# Mutating a minibinder against a bacterial N-acetyltransferase

The target was a bacterial N-acetyltransferase. Its site combined a β-strand, whose backbone was available for pairing, with a neighboring helix bearing both hydrophobic and polar side chains.

Target sequence: MNIELIEDNHNAVFSELISGLKRHRTEHMGPEEPLPLGLTIKDTQDKVIGGIGGRTIYRNWLIEVLWIDDSLRGQGYGRKLIEQAEELAKQRGCVVAQLDTLEFQAADFYQKMGFEVVGTVPAFEGSPARYFMLKHF

Starting sequence of the 67-residue minibinder: SEEEEEEEVLKQAKKTIKSMAKIFEIKGKAEIKKEAKNKYSAEYESNGQQYLITVTPKSASLTIRPA

Here is the predicted structure of the unmutated complex.
């Protein structure tokens, strides 16, 4: 047995570690892999001006990004993106949605959508608070 | 078979297009158009705007254009 610092080949070594985690997960939970779930809003030039992205696994919808360009603000597109993506997640058999966010204003938006805070990393100097949120369908 | 897979993709695309039109409050009817293998679209025109919904098994998009 030899213990070494990783000085080079970070991506290759990390891929090996990730492969080990995936084998362990498969042994415990079976062969299911995360399945991407994404919606975009585009302008006439095919530029993305809003969207929601994440994945589904183990009947969970993991929301990873939600963004709305300023040009679309105030028109309910954030709510509509979540509602449509939730329908797709439910069709896949998901029963919950989860996310984390760095901004308290974003927490209010998600609470209006039926999410609740289930964990908090408090703010400290140079770091905002982080909220972990869950919605049961 | 490939034909059974495409039929299921089309069935799901119709559901998603219908759901998107409802949730985004896009009025009217549109024909479902095949853009490519596993890629379908529907184009709507309402209140001086065009809407294009495009779906694949893993994604969907809404394009908003002036009419």
């Amino acid at each position: 047995m030899n213990i070494e610092l990783i000085e080079d080949n970070h991506n290759a070594v990390f891929s090996e570690l990730i492969s080990g985690l995936k084998r362990h997960r498969t042994e415990h939970m079976g062969p299911e892999e995360p399945l991407p779930l994404g919606l975009t809003i585009k302008d006439t030039q095919d530029k993305v001006i809003g969207g929601i992205g994440g994945r589904t696994i183990y009947r969970n919808w993991l929301i990873e990004v939600l963004w709305i360009d300023d040009s679309l603000r105030g028109q309910g597109y954030g709510r509509k993106l979540i509602e449509q993506a939730e329908e797709l997640a439910k069709q896949r058999g998901c029963v919950v949605a989860q996310l984390d966010t760095l901004e308290f204003q974003a927490a209010d938006f998600y609470q209006k959508m039926g999410f609740e805070v289930v964990g908090t990393v408090p703010a400290f100097e140079g770091s905002p608070a982080r909220y972990f949120m869950l919605k049961h369908f | 078979s490939e034909e059974e897979e495409e039929e299921e993709v089309l069935k799901q695309a119709k559901k998603t297009i219908k759901s998107m039109a409802k949730i985004f409050e896009i009025k009217g009817k549109a024909e479902i158009k095949k853009e490519a293998k596993n890629k379908y679209s529907a184009e709507y025109e309402s209140n001086g705007q065009q809407y294009l919904i495009t779906v694949t098994p893993k994604s969907a998009s809404l394009t908003i254009r002036p009419a």

Nothing here was measured: all structures and effects on binding are a prediction model's estimates, presumed to be reasonable.

In the starting design, the binder's fourth strand paired through A60, L62 and I64 with the backbone of target G38, T40 and K42. Its first helix placed T16, S19, M20, I23 and F24 against the target helix, between Y77 and L88. Each mutant was made from, and compared with, the best design up to that point, called the working design. All mutations were in the binder.

## I23L/I64H

Helix residue I23 lay against target K80, E83 and Q84, while strand residue I64 contacted target I41 and Y77. With leucine and histidine in their places, computed binding went down sharply. The binder could not be placed reliably on the target. A polar ring may have suited the hydrophobic surroundings of position 64 poorly, although neither mutation was tested alone.

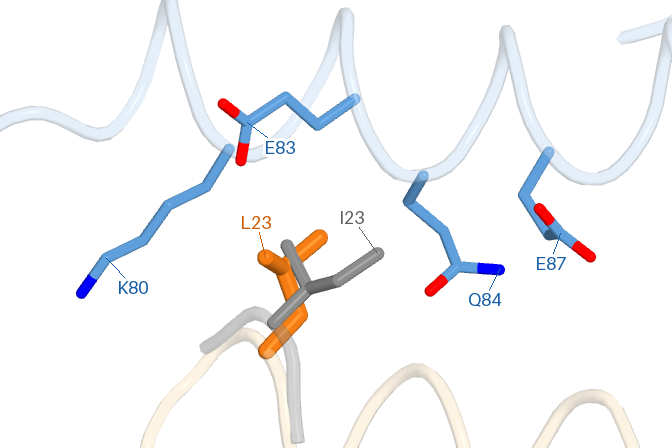
I23L near target K80, E83, Q84 and E87, with the old side chain gray, the new one orange and target residues blue. Each close-up shows one of several predicted models, with close polar atoms joined by dashes; the text follows the consensus of the predictions, so the two can differ.

## M20W/I64K

This mutant enlarged helix residue M20, which touched target Q84, and put a charge where I64 met target I41 and Y77. It came out far behind in the prediction, with no dependable bound structure. Either crowding by tryptophan or the cost of burying lysine could have been responsible.

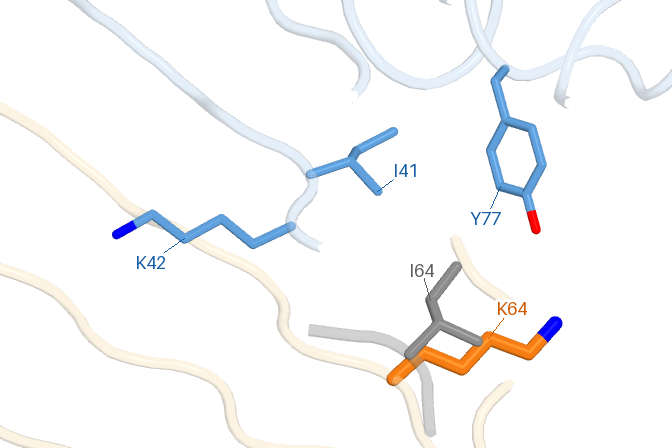
I64K with target I41, K42 and Y77.

## A60R/S61A

In the binder strand, A60 paired with target G38 and T40, and S61 rested against T40. The arginine and alanine replacements underperformed in silico. R60 kept the pairing and reached target L39, but A61 only grazed the target. Binder P66 gained contact with target T44, while binder T16 lost target L88, suggesting that the long arginine may have disturbed the fit of the helix.

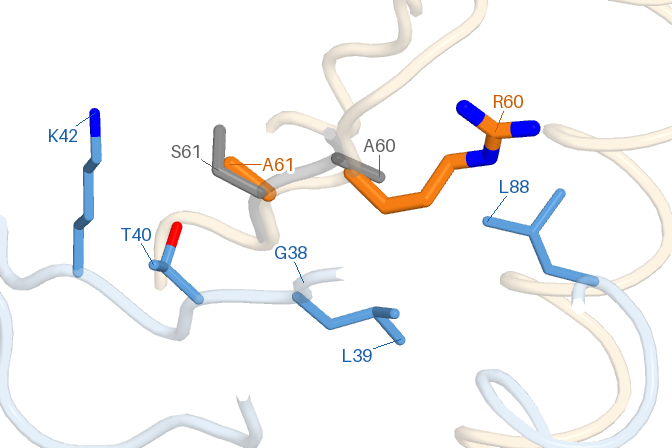
A60R/S61A with target G38, L39, T40, K42 and L88.

## S19H

Helix residue S19, which hydrogen-bonded to target Q84, became histidine. Computed binding went down. H19 retained a hydrogen bond to target Q84 and pressed against both Q84 and E87, so lost contacts did not explain the result. A small side chain may simply have fitted this polar surface better.

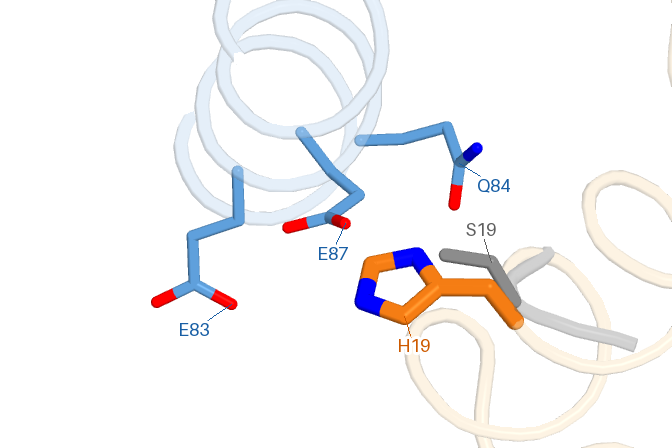
S19H beside target E83, Q84 and E87.

## L62Y

Tyrosine replaced L62, whose backbone paired with target T40 and K42. The mutant finished about level in the prediction and was not retained. Y62 reached target I41 and Y77, but binder I64 lost those same partners, so one side chain apparently substituted for the other. New contacts from binder K58 to target G38 and binder P66 to target T44 brought no evident net benefit.

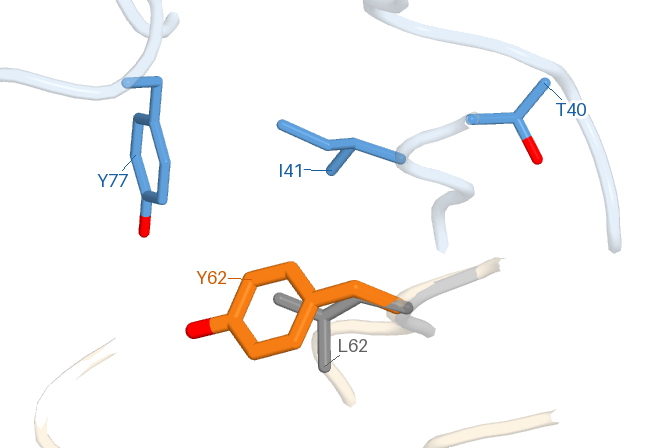
L62Y with target T40, I41 and Y77.

## S19F/F24T

Two helix positions changed: S19, hydrogen-bonded to target Q84, and F24, nestled against target Y77, K80 and L81. The mutant underperformed badly in silico, and its placement was uncertain. Threonine probably could not cover the hydrophobic patch occupied by F24, while phenylalanine at 19 brought bulk without a hydrogen-bonding side chain. Either could have contributed.

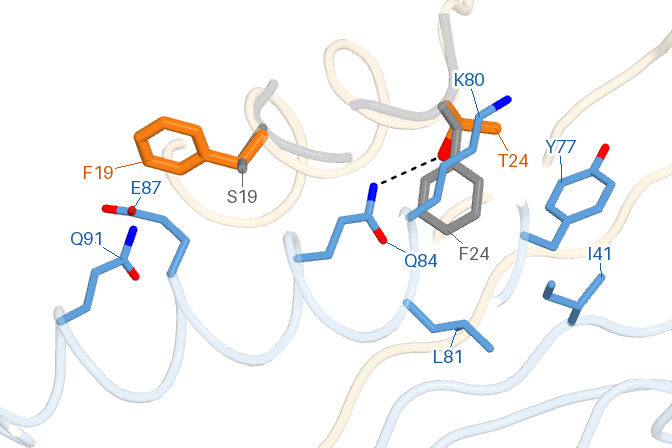
S19F/F24T with target I41, Y77, K80, L81, Q84, E87 and Q91.

## K58W/A60G

Loop residue K58, which touched target L35, became tryptophan, and A60, paired with target G38 and T40, became glycine. Computed binding went up, and this mutant became the working design. W58 made a backbone hydrogen bond to target G38 in place of the L35 contact, and G60 kept its pairing. Extended strand pairing, perhaps eased by removal of the alanine methyl group, was a plausible cause, but neither mutation could be credited alone.

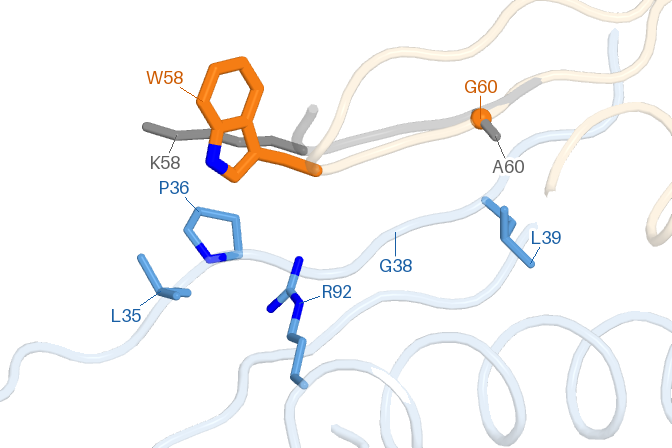
K58W/A60G with target L35, P36, G38, L39 and R92.

## L62R

Arginine was introduced at L62, within the stretch paired with target T40 and K42. The prediction put this mutant far behind the new working design and yielded no trustworthy complex. Although backbone bonds do not require a particular side chain, a charge was probably hard to accommodate near the hydrophobic residues of the target strand.

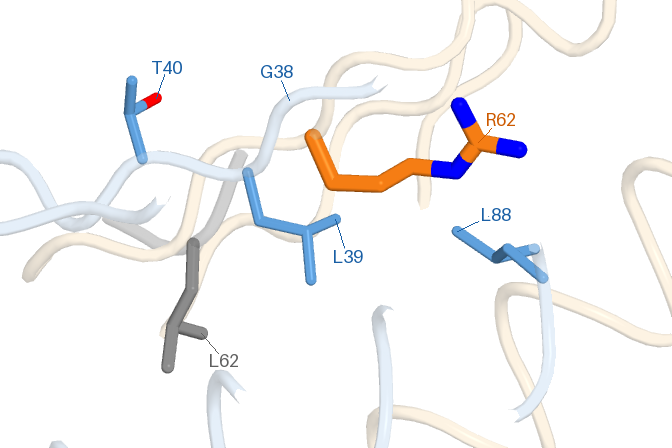
L62R laid onto the earlier design's pose, with target G38, L39, T40 and L88.

## K15N/S19T

In the working design's helix, K15 only brushed target Q91, whereas S19 hydrogen-bonded to target Q84 and E87. Changing them to asparagine and threonine lowered computed binding. N15 remained peripheral, and T19 touched target E87 but formed neither hydrogen bond. Loss of those bonds was the likelier cause, though an effect of K15N could not be excluded.

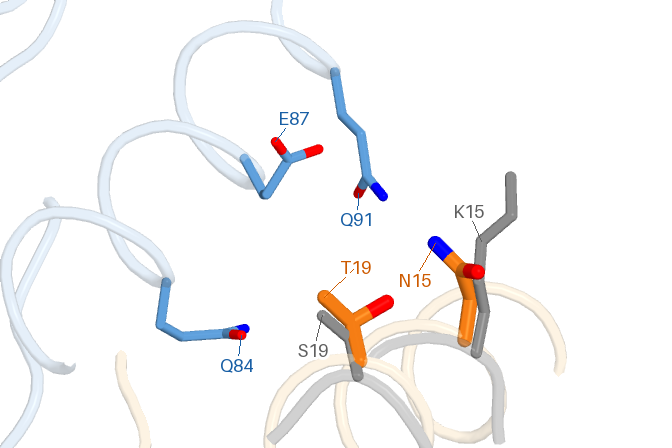
K15N/S19T near target Q84, E87 and Q91.

## S59T/G60I

β-Branched residues replaced loop residue S59, in slight contact with target G38, and G60, paired with target G38 and T40. The mutant came out behind in the prediction. T59 stayed marginal, while I60 kept the pairing and added contacts with target L39, Q84 and L88. Binder W58 reached target L35, but binder S61 lost target T40. The extra bulk may have strained the fit between the strands despite touching more of the target.

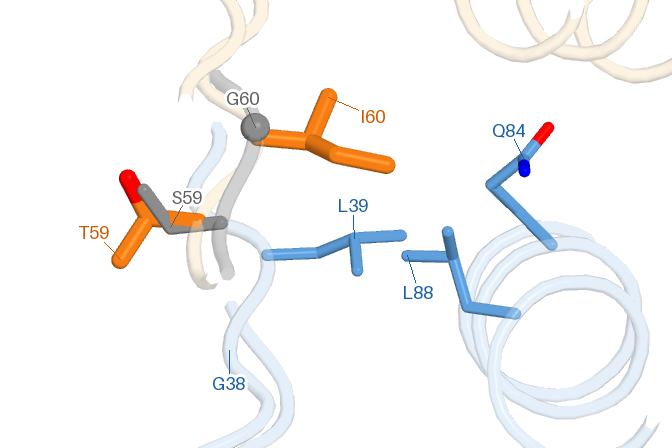
S59T/G60I with target G38, L39, Q84 and L88.

## E25Y

E25, in the loop after the binder helix, formed a salt bridge with target K80. Its replacement by tyrosine sent computed binding steeply down. Y25 still lay against that lysine but could not pair with its charge. The lost bridge need not explain so large a drop, since an aromatic ring may itself have been unfavorable in this loop.

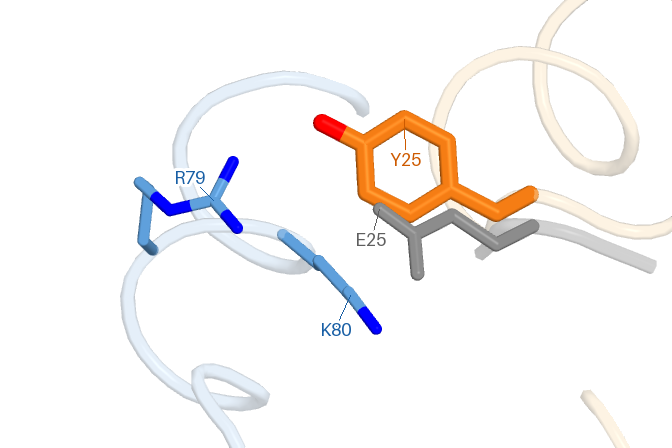
E25Y beside target R79 and K80.

## S19W/M20S

This mutant enlarged S19, hydrogen-bonded to target Q84 and E87, and shortened its helix neighbor M20, which also contacted target Q84. It fell far behind in the prediction, and no convincing bound arrangement emerged. Tryptophan may have crowded the polar surface, while serine may have left a gap where methionine had been.

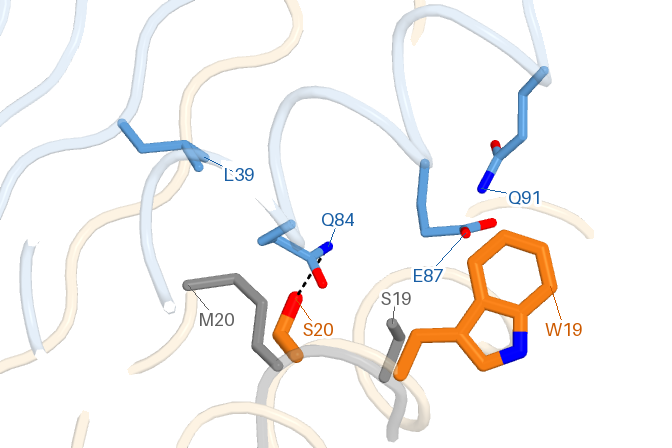
S19W/M20S with target L39, Q84, E87 and Q91.

## W58F/L62F

Phenylalanine replaced both W58, backbone-bonded to target G38, and L62, paired with target T40 and K42. The result underperformed the working design in silico. F62 preserved its pairing and touched target I41, whereas F58 met target L35 but lost the bond to G38. Since an aromatic residue had been tolerated at 62, the shortened pairing was a possible cause, though it was not isolated.

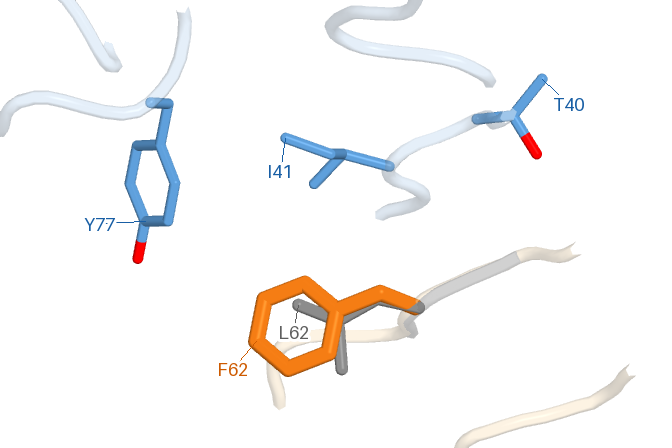
L62F with target T40, I41 and Y77.

## I23W

Helix residue I23, seated against target K80, E83 and Q84, was enlarged to tryptophan. Computed binding fell. W23 hydrogen-bonded to target Q84 and E87, and binder W58 gained target L35 and P36. However, position 23 lost target K80, and binder M20 lost its backbone hydrogen bond to target Q84. The large ring probably disrupted the close fit of the two helices.

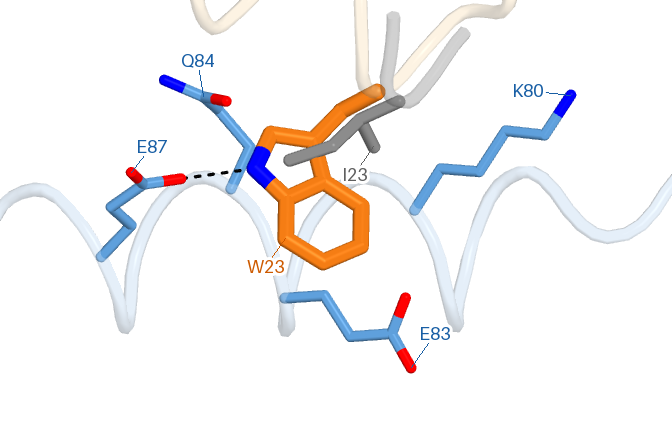
I23W among target K80, E83, Q84 and E87.

## I23L/I64A

Leucine again replaced I23 opposite target K80, E83 and Q84, this time with alanine replacing I64 opposite target I41 and Y77. The mutant underperformed by a wide margin in silico. L23 kept its partners and added a backbone hydrogen bond to target K80, although binder S19 lost its bond to target E87. A64 paired with the backbone of target K42 and T44 but made neither hydrophobic contact. That loss was a likely cause, with the contribution of I23L unresolved.

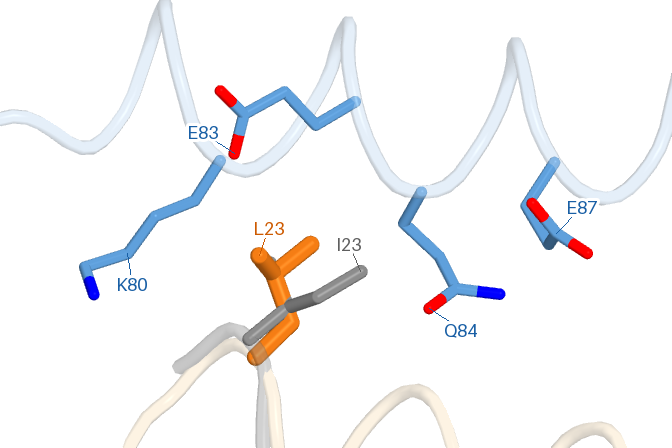
I23L with target K80, E83, Q84 and E87.

## S59G

S59, just before the binder strand and scarcely in contact with target G38, became glycine. This mutant came out ahead in the prediction and was adopted as the working design. G59 only skimmed target G38, L39 and L88, but binder W58 now rested on target L35 while keeping its backbone bond. Glycine's small size and conformational freedom may have let the loop settle more favorably.

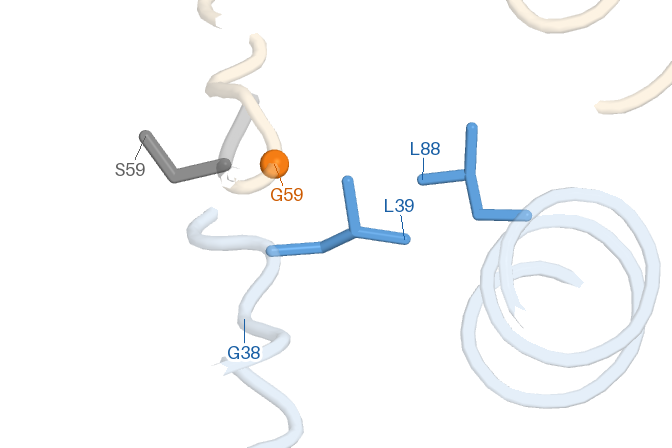
S59G near target G38, L39 and L88.

## W58Y/R65E

These mutations flanked the binder strand: W58 contacted target L35 and bonded to G38, while R65 leaned on target T44. Computed binding rose, and both were carried forward. Y58 kept the earlier interactions and added target P36, whereas E65 hardly reached T44. Binder I64 exchanged target Y77 for I49, and binder T63 lost target K42. A better fit of the ring against leucine and proline may have helped, but so may the charge reversal at 65.

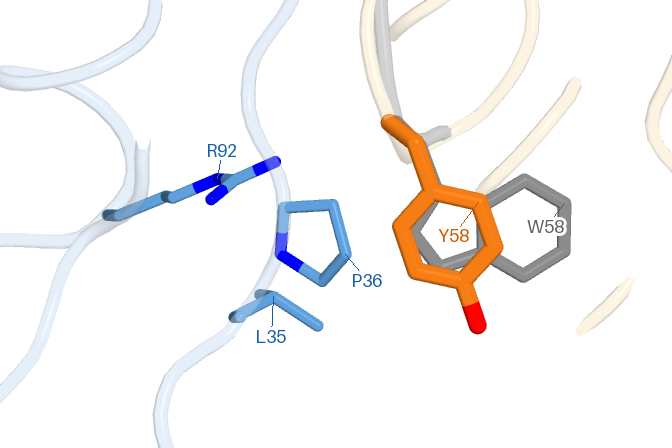
W58Y with target L35, P36 and R92.

## E25N/E65P

Two loop glutamates were replaced: E25, salt-bridged to target K80, and E65, in marginal contact with target T44. Computed binding was essentially unchanged, and the working design was kept. N25 made no consistent target contact, P65 remained marginal, and binder I64 gained target L72. The salt bridge therefore appeared dispensable, unless the proline compensated for its loss.

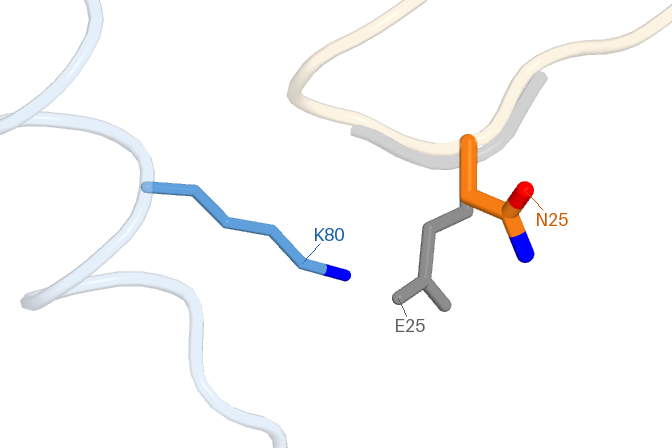
E25N beside target K80.

## The final design and what the target favored

The best design was the W58Y/R65E mutant, which carried K58Y/S59G/A60G/R65E relative to the start. It came out far ahead of the starting design in the prediction, with a confidently modelled interface.

Final sequence: SEEEEEEEVLKQAKKTIKSMAKIFEIKGKAEIKKEAKNKYSAEYESNGQQYLITVTPYGGSLTIEPA

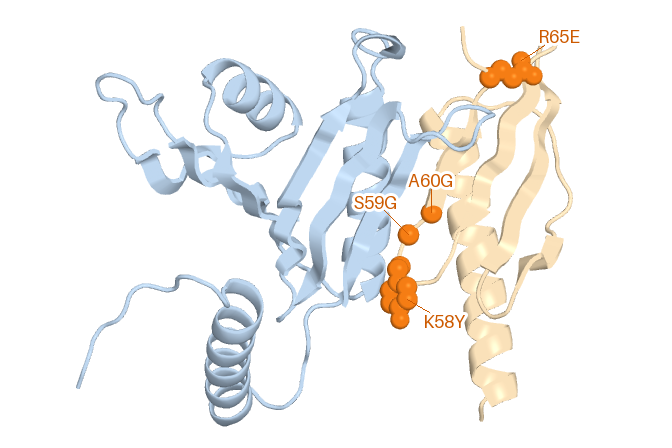
The final complex, with the target pale blue, the binder pale orange and side chains that differ from the start shown as orange spheres.

The predictions favored an extended backbone pairing, from binder positions 58, 60, 62 and 64 to target G38, T40 and K42. The best entry into this strand had tyrosine at 58, against target L35 and P36, followed by glycines at 59 and 60, with a backbone hydrogen bond from binder P57 to target R92 nearby. Position 62 accepted leucine or tyrosine but not arginine. Position 64 appeared to need a substantial hydrophobic side chain near target I41, although its isoleucine was only ever replaced alongside another mutation.

On the binder helix, the predictions favored the original residues: T16 against target L88, a small hydrogen-bonding S19 facing target Q84 and E87, and hydrophobic M20, I23 and F24 covering target L39 and the helical surface from Y77 to Q84. The changes to avoid were larger residues at 19 or 60, tryptophan at 23, tyrosine at 25 and, less certainly, polar or much smaller replacements at 20, 24 and 64. Added contacts alone were a poor guide, as predicted binding was best when side chains left room for both the strand and the helix to fit closely.